The target is a type II toxin-antitoxin system RelE/ParE family toxin from Pseudomonadota.

Target sequence: MTTAKVIFGPEVDAAMVRLIDFVSVDEIPDVVHFLEQVQTRLVKALATFPQSGAPFQGDVRMFAVSGYTFLYEYHAPTNEVHILSMIAPGQDWR

Starting nanobody, numbered sequentially along the chain: EVQLLESGGGLVQPGGSLRLSCAASGRTSIVKSMGWFRQAPGKGREFVATIYWSIGIAYYGDSVKGRFTISRDNSKNTAYLQMNSLRAEDTAVYYCAASNLLFQRRLREENVDYWGQGTQVTVSS

The two are predicted to dock like this:
């Protein structure tokens, strides 16, 4: 009984960069702290229950945390959850 | 998996400078932040600094702020710790640390996924 490893893909990095670029320097610590809490909830849920997200398309699932939607796949042979994208509240995910 | 290789430790006089390096190899694309911890004899591990790999934001422990600078070279998958104005209390084994987690204002020890072997820094007159 092992928890899955949660891995963030490069489009999630890009989404994070965009979010940080649009906040003032004084706001960055609070924004990072909030996203840290979102990440903690996401990782705890999906590491323990990697198939708990709703089916989206094909093998891709979606999981919502605090208004953020994460698209991911679970790779059973490696026991890895690959977070493919992060969609902020009200963001167009095209 | 990810391996971390540290270098740059040594003996230095008070007020001197050293630069530590930590090179990551293997599956480096999953590493989201890198940082440094240090441990003096008989003490617990202390957070020194962290840098987010993608956005370049850095955070420092209170005891080193203003004296130490963490930086990165993405093309070499390497983090650097520039240590200036060194004091006797900076004497410790310095451990490079890396995390797969995207956000941590301070790299917490329980969230470190990969550790380096440690490199000794000794500040002595």
């Amino acid at each position: 009984m092992t928890t899955a490893k949660v891995i963030f893909g490069p489009e999630v990095d890009a989404a994070m960069v965009r979010l940080i670029d649009f906040v003032s320097v004084d706001e960055i610590p609070d924004v990072v702290h909030f996203l840290e809490q979102v990440q903690t909830r996401l990782v705890k849920a999906l590491a323990t229950f990697p198939q708990s997200g709703a089916p989206f398309q094909g093998d891709v699932r979606m999981f919502a945390v605090s208004g953020y939607t994460f698209l991911y796949e679970y790779h059973a042979p490696t026991n890895e959850v690959h977070i493919l994208s992060m969609i902020a509240p009200g963001q167009d995910w095209r | 998996e990810v391996q971390l290789l540290e270098s740059g430790g040594g003996l230095v006089q008070p007020g001197g400078s050293l630069r530590l390096s930590c090179a990551a190899s293997g599956r480096t694309s999953i590493v989201k932040s890198m940082g440094w911890f240090r441990q003096a004899p008989g003490k617990g591990r202390e957070f020194v600094a962290t840098i987010y790999w993608s956005i370049g934001i850095a955070y420092y422990g209170d005891s080193v702020k203003g004296r130490f600078t963490i930086s990165r070279d993405n093309s070499k998958n390497t983090a650097y710790l520039q240590m200036n104005s060194l004091r006797a209390e900076d004497t410790a084994v310095y451990y490079c640390a890396a995390s797969n987690l995207l956000f941590q204002r301070r790299l917490r020890e329980e969230n470190v996924d990969y550790w380096g072997q440690g490199t000794q820094v000794t500040v002595s007159s």

Nothing here has been measured: the structures and all effects on binding are a model's predictions.

## Round 1: R105Y

Would R105Y, in the binder's CDR3 loop, hurt its grip on the target?

Result: Yes, it is predicted to weaken binding. Arg105 rests against the target's Val32 and His33, whereas tyrosine keeps only His33. The binder's Ser54 also loses its packing against target Asp13. A rigid ring may fit this helical surface less well than a flexible chain. The starting design remains the parent, the design on which edits are made.

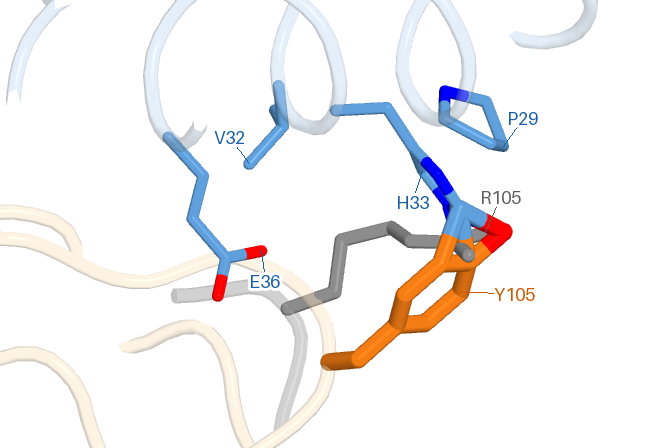
R105Y, with the old side chain in gray, the new one in orange and target residues Pro29, Val32, His33 and Glu36 in blue. Here and below, any dashes link polar atoms that lie close in one sampled model; some don't hold up in repeat predictions, and the text doesn't count them.

## Round 2: L101F

Is L101F, in CDR3, a help, a hindrance or neither for binding?

Result: A hindrance, by prediction. Leu101 lies against target Gln39, and phenylalanine extends that contact to Thr40 and Val43. The binder's Tyr114 gains a hydrogen bond to target Lys5, but its Ser54, Leu102 and Phe103 lose packing against the target's Asp13, Phe8 and Glu36, respectively. The ring seems to gain its reach at the expense of the fit elsewhere.

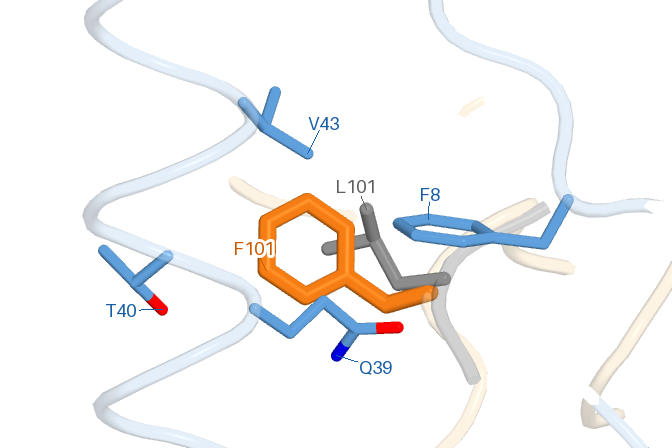
L101F beside target residues Phe8, Gln39, Thr40 and Val43.

## Round 3: L101V

Is binding to the target preserved in the L101V variant?

Result: No, predicted binding is reduced. The shorter valine only grazes target Gln39. New contacts appear, from binder Phe103 to target Val32, Arg105 to target Glu36 and Tyr114 to target Lys5, but they do not compensate. With a larger and a smaller side chain both faring worse, leucine's size and shape appear to suit this spot, and it stays.

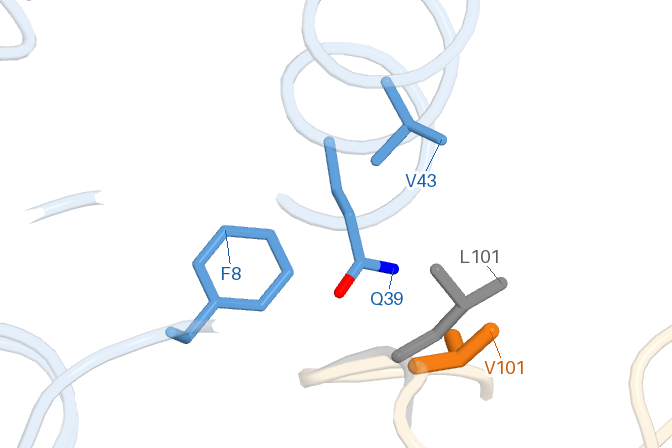
L101V with target residues Phe8, Gln39 and Val43.

## Round 4: L102E

Would L102E, in CDR3, loosen the binder's hold?

Result: Yes, the modelled hold is weaker. Leu102 nestles among the target's Phe8, Val12 and Met16, while its backbone hydrogen-bonds to target Gln39. With glutamate, the binder docks differently and residue 102 merely brushes target Pro29. The likely cause is the cost of taking a charge out of water and pressing it against a hydrophobic patch.

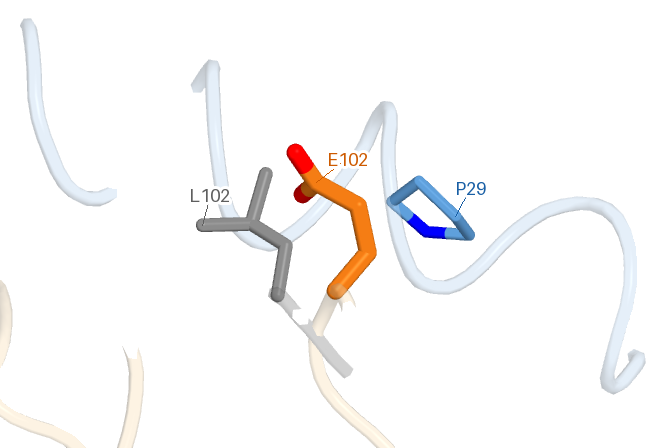
L102E near target Pro29, with the old binder laid onto the new pose.

## Round 5: R105K

What is the verdict on R105K: a help, a hindrance or neither?

Result: Neither, in the prediction. Lysine keeps the positive charge but trades arginine's packing on target Val32 and His33 for glancing contact with those residues, Pro29 and Glu36. This suggests that arginine's packing contributes little. The parent keeps Arg105.

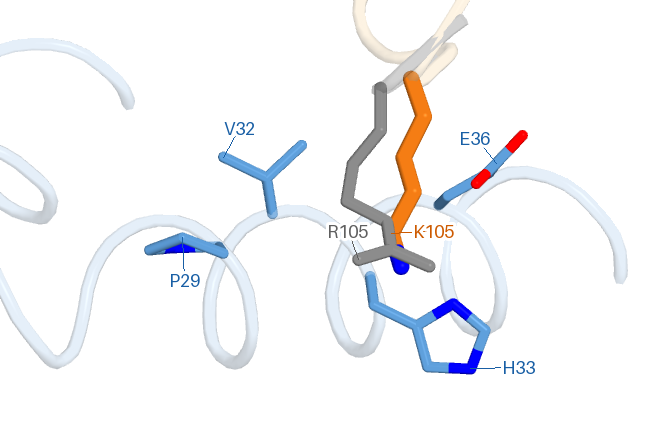
R105K alongside target residues Pro29, Val32, His33 and Glu36.

## Round 6: I55L

Does binding hold up with I55L, in CDR2?

Result: Yes, predicted binding is essentially preserved. Ile55 touches target Val17, and leucine reaches Ile20 on the same helix as well. The two side chains are equal in size and similarly hydrophobic, which may be why the added contact brings no clear benefit. The edit is not carried forward.

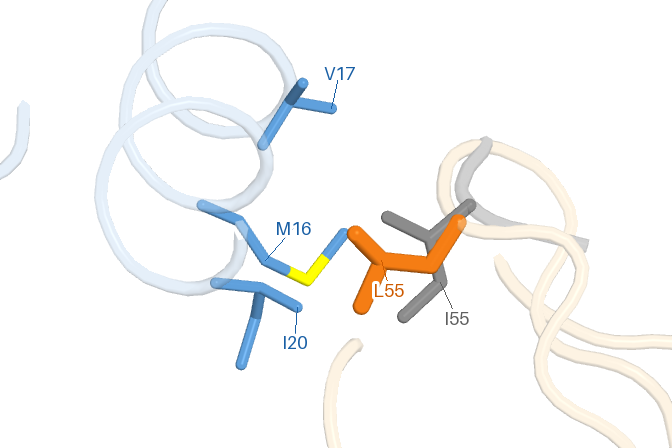
I55L with target residues Met16, Val17 and Ile20.

## Round 7: R108S

Would R108S, in CDR3, cost the binder any grip?

Result: No, binding is expected to hold steady. Arg108 forms a salt bridge with target Glu36, while serine makes no lasting contact. Surface salt bridges often yield little net gain because water also satisfies both charges, and that may apply here. The parent is unchanged.

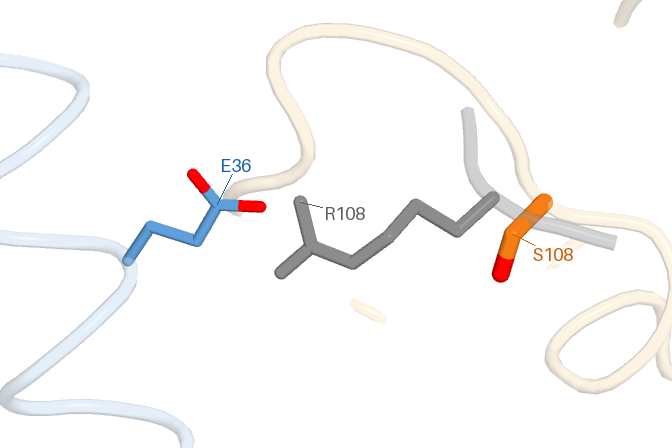
R108S and target residue Glu36.

## Round 8: I30S

Does I30S, in CDR1, help binding, hinder it or do neither?

Result: It is predicted to hinder it. Ile30 sits against Ile7 on a target strand. With serine, the binder cannot be placed reliably, so its new contacts are unknown. A small polar side chain would plausibly give up a useful hydrophobic pairing.

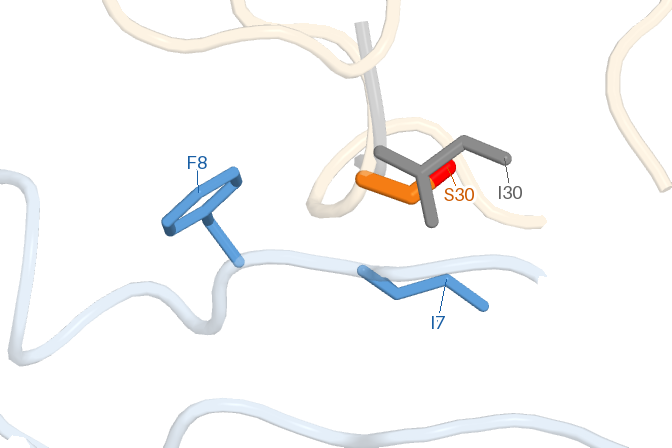
I30S near target residues Ile7 and Phe8.

## Round 9: I57P

Is binding retained with I57P, in CDR2?

Result: No, computed binding is reduced. Ile57 leans on target Ile28 in the parent, and the proline variant gives no trustworthy docked structure. Proline restricts the backbone and removes an amide hydrogen, so it may distort CDR2 as well as disturb that contact.

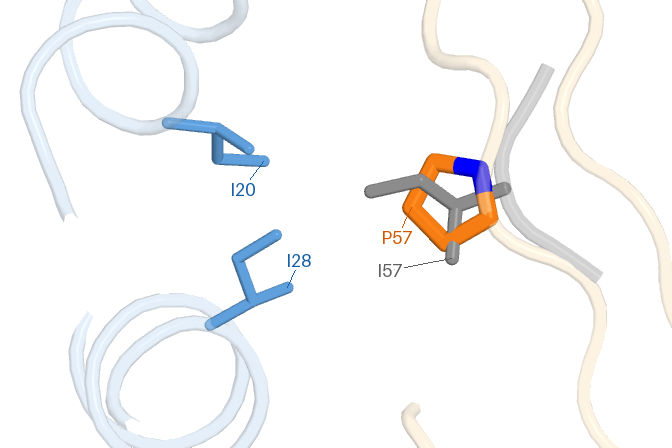
I57P with target residues Ile20 and Ile28.

## Round 10: R105G

Would R105G hurt the binder's grip on the target?

Result: No, it is predicted to improve it. Arginine's packing on target Val32 and His33 goes, but the Gly105 backbone hydrogen-bonds to target Glu36, and the binder's Gln104 settles against that same glutamate. Glycine may let the loop approach the helix in a way that arginine, lysine and tyrosine do not. This variant becomes the parent.

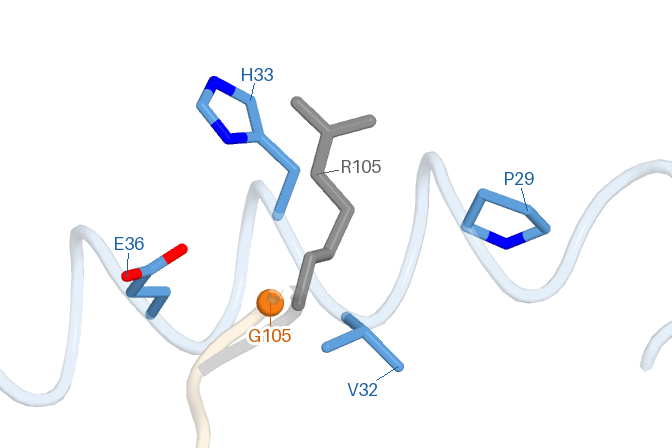
R105G beside target residues Pro29, Val32, His33 and Glu36.

## Round 11: L102R

Is L102R a help, a hindrance or neither?

Result: A major hindrance, with far weaker predicted binding. Leucine covers the target's Phe8, Val12 and Met16, whereas the arginine variant has no dependable placement from which to read contacts. Since glutamate also fared worse, this patch appears to need a hydrophobic partner and to reject either charge.

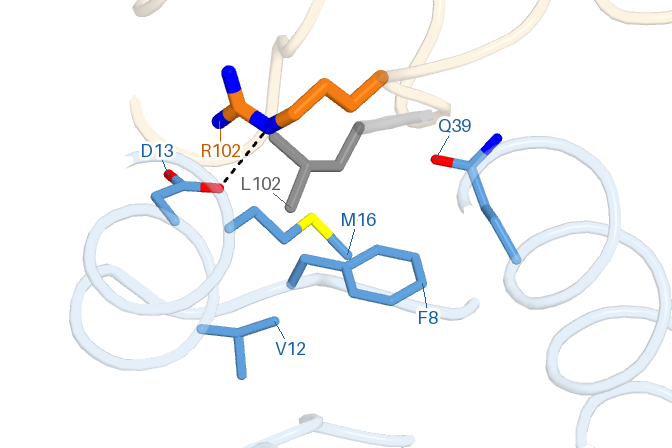
L102R with target residues Phe8, Val12, Asp13, Met16 and Gln39.

## Round 12: L101F

Is binding preserved with L101F now that the parent carries Gly105?

Result: No, the prediction is again for reduced binding. Phenylalanine contacts target Gln39, as leucine does, this time without adding Thr40 and Val43. Binder Arg27 no longer sits close to the like charge of target Lys5, which should if anything help. The contacts therefore do not explain the decline.

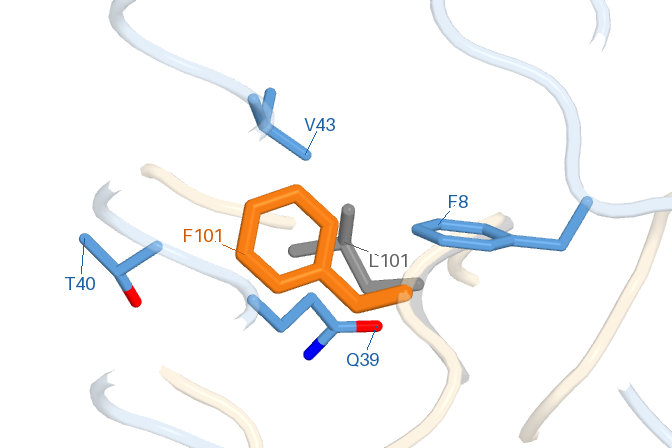
L101F near target residues Phe8, Gln39, Thr40 and Val43.

## Round 13: Q104R

Would Q104R, in CDR3, weaken the binder's hold?

Result: Yes, in the model it would. Gln104 rests on target Glu36, but arginine hardly meets it despite their opposite charges. The binder's Ile55, Ile57 and Phe103 also lose packing against the target's Met16, Ile28 and Gln39, respectively. The longer side chain may disturb how the binder is seated.

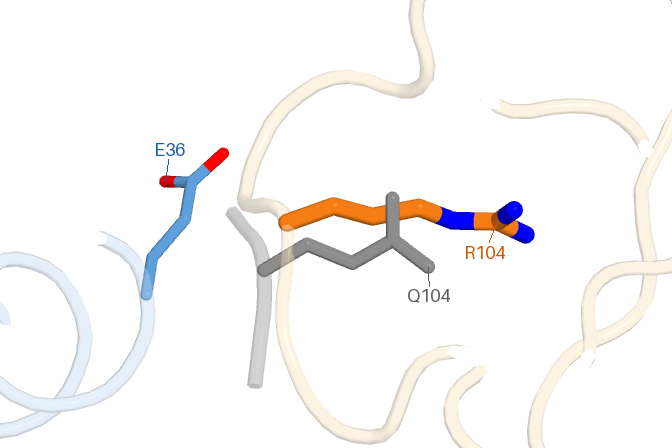
Q104R and target residue Glu36.

## Round 14: F103I

What is the verdict on F103I, in CDR3: help, hindrance or neither?

Result: A help to predicted binding. In the parent, Phe103 contacts the target's Met16, Leu35, Gln39 and Met86. Isoleucine fits against target Val32 and Leu35 and keeps the backbone hydrogen bond to Gln39. A compact, branched side chain may sit more comfortably on this helix than the wider-reaching ring. The new parent carries F103I/R105G.

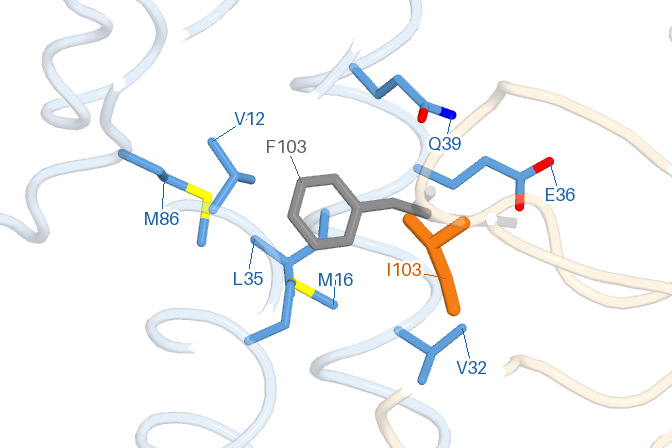
F103I among target residues Met16, Val32, Leu35, Gln39 and Met86.

## Round 15: R27G

Is binding maintained with R27G, in CDR1?

Result: No, it is predicted to fall. Arg27 makes a salt bridge with target Glu80, and glycine offers no stable contact in its place. The hydrogen bond from binder Tyr114 to target Lys5 also disappears. The lost charge pair may be responsible, perhaps together with a floppier CDR1.

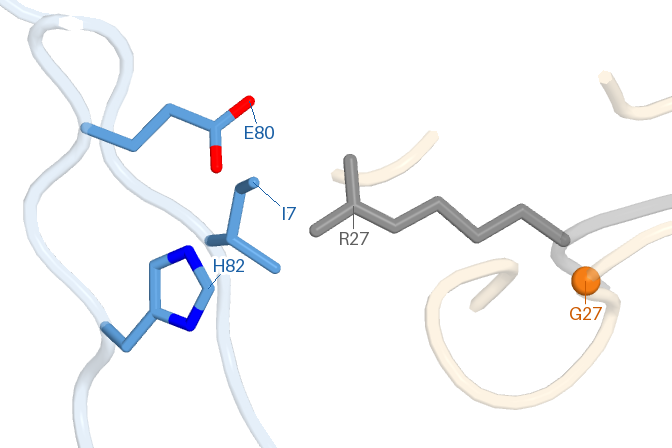
R27G with target residues Ile7, Glu80 and His82.

## Round 16: Y114F

Would Y114F, at the end of CDR3, harm binding?

Result: No, computed binding stays about level. Removing the hydroxyl removes the hydrogen bond to target Lys5 and leaves no persistent contact. That bond seems dispensable, so its loss is unlikely to explain the previous round. The parent keeps Tyr114.

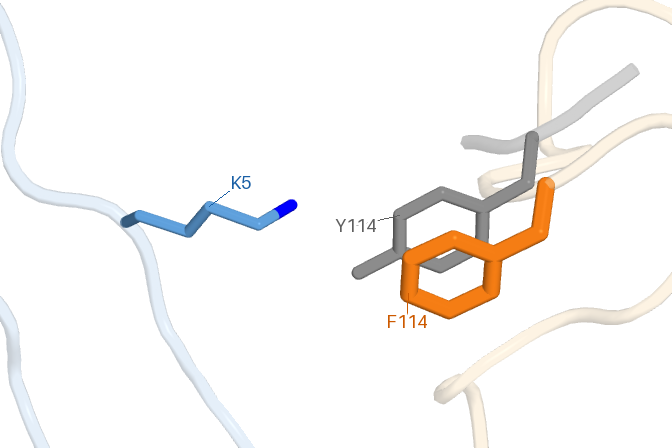
Y114F and target residue Lys5.

## Round 17: I55V

Does I55V help, hinder or make no difference?

Result: It makes no real difference to predicted binding. In this parent Ile55 meets the target's Met16, Val17 and Ile20, and the smaller valine reaches the same residues. Together with I55L, this suggests a position that accepts various aliphatic side chains. Ile55 stays.

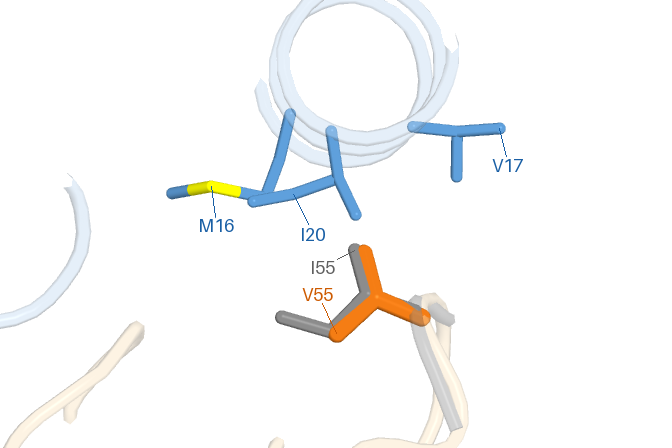
I55V beside target residues Met16, Val17 and Ile20.

## Round 18: N100T

Is binding preserved with N100T, in CDR3?

Result: Preserved and improved, by prediction. Asn100 only skims the target's Lys5 and Phe8, whereas threonine both packs against Lys5 and hydrogen-bonds to it. The binder's Asp113 gains a salt bridge to that lysine as Tyr114 gives up its hydrogen bond. Threonine's methyl and hydroxyl groups plausibly suit lysine's nonpolar stem and charged tip. The edit is kept.

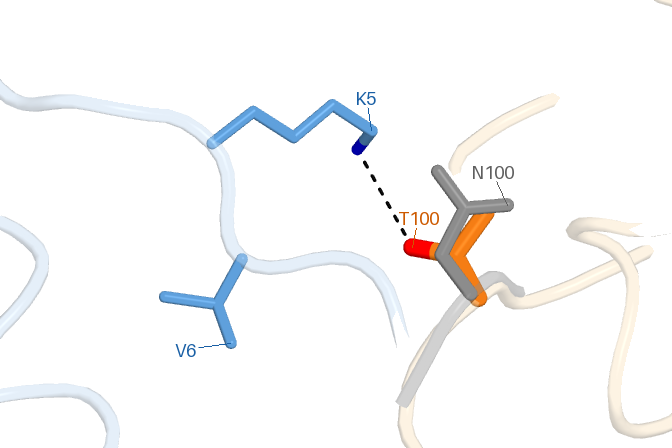
N100T with target residues Lys5 and Val6.

## Which design comes out best?

The best design carries N100T/F103I/R105G. It is predicted to bind far better than the starting nanobody, and its interface is modelled with confidence.

Final sequence: EVQLLESGGGLVQPGGSLRLSCAASGRTSIVKSMGWFRQAPGKGREFVATIYWSIGIAYYGDSVKGRFTISRDNSKNTAYLQMNSLRAEDTAVYYCAASTLLIQGRLREENVDYWGQGTQVTVSS

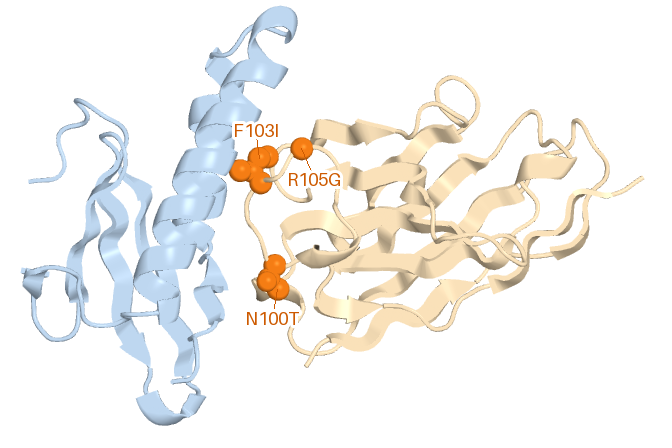
The whole final complex, with the target in pale blue, the binder in pale orange and the side chains changed by N100T/F103I/R105G as orange spheres.

## What does this target want from a binder?

The predictions favor a hydrophobic center built from medium-sized aliphatic side chains in CDR3. The binder's Leu102 covers target Phe8, Val12 and Met16, and in the final complex its Ile103 meets target Met16, Val32 and Leu35. Both backbones hydrogen-bond to target Gln39, on which binder Leu101 rests. Further along the loop, Gln104 is favored against target Glu36, followed by glycine at binder position 105.

Around that center, the predictions favor polar partners for the charges on the target's strands: Thr100, accompanied by Asp113, for target Lys5, and Arg27 for target Glu80. Binder Lys32 engages target Asp13 and Phe8, though no edit tests its importance. Hydrophobic support comes from Ile30 on target Ile7, and from binder Ile55 and Ile57 on the target helix bearing Ile20. Binder position 55 also accepts leucine or valine, and the binder's Arg108 salt bridge and Tyr114 hydroxyl appear optional.

On the binder, the predictions argue against a charge at 102 above all, and also against phenylalanine or valine at 101, arginine at 104, tyrosine at 105, glycine at 27, serine at 30 and proline at 57. A side chain that fits appears to matter more than one that touches more of the target or simply offers an opposite charge.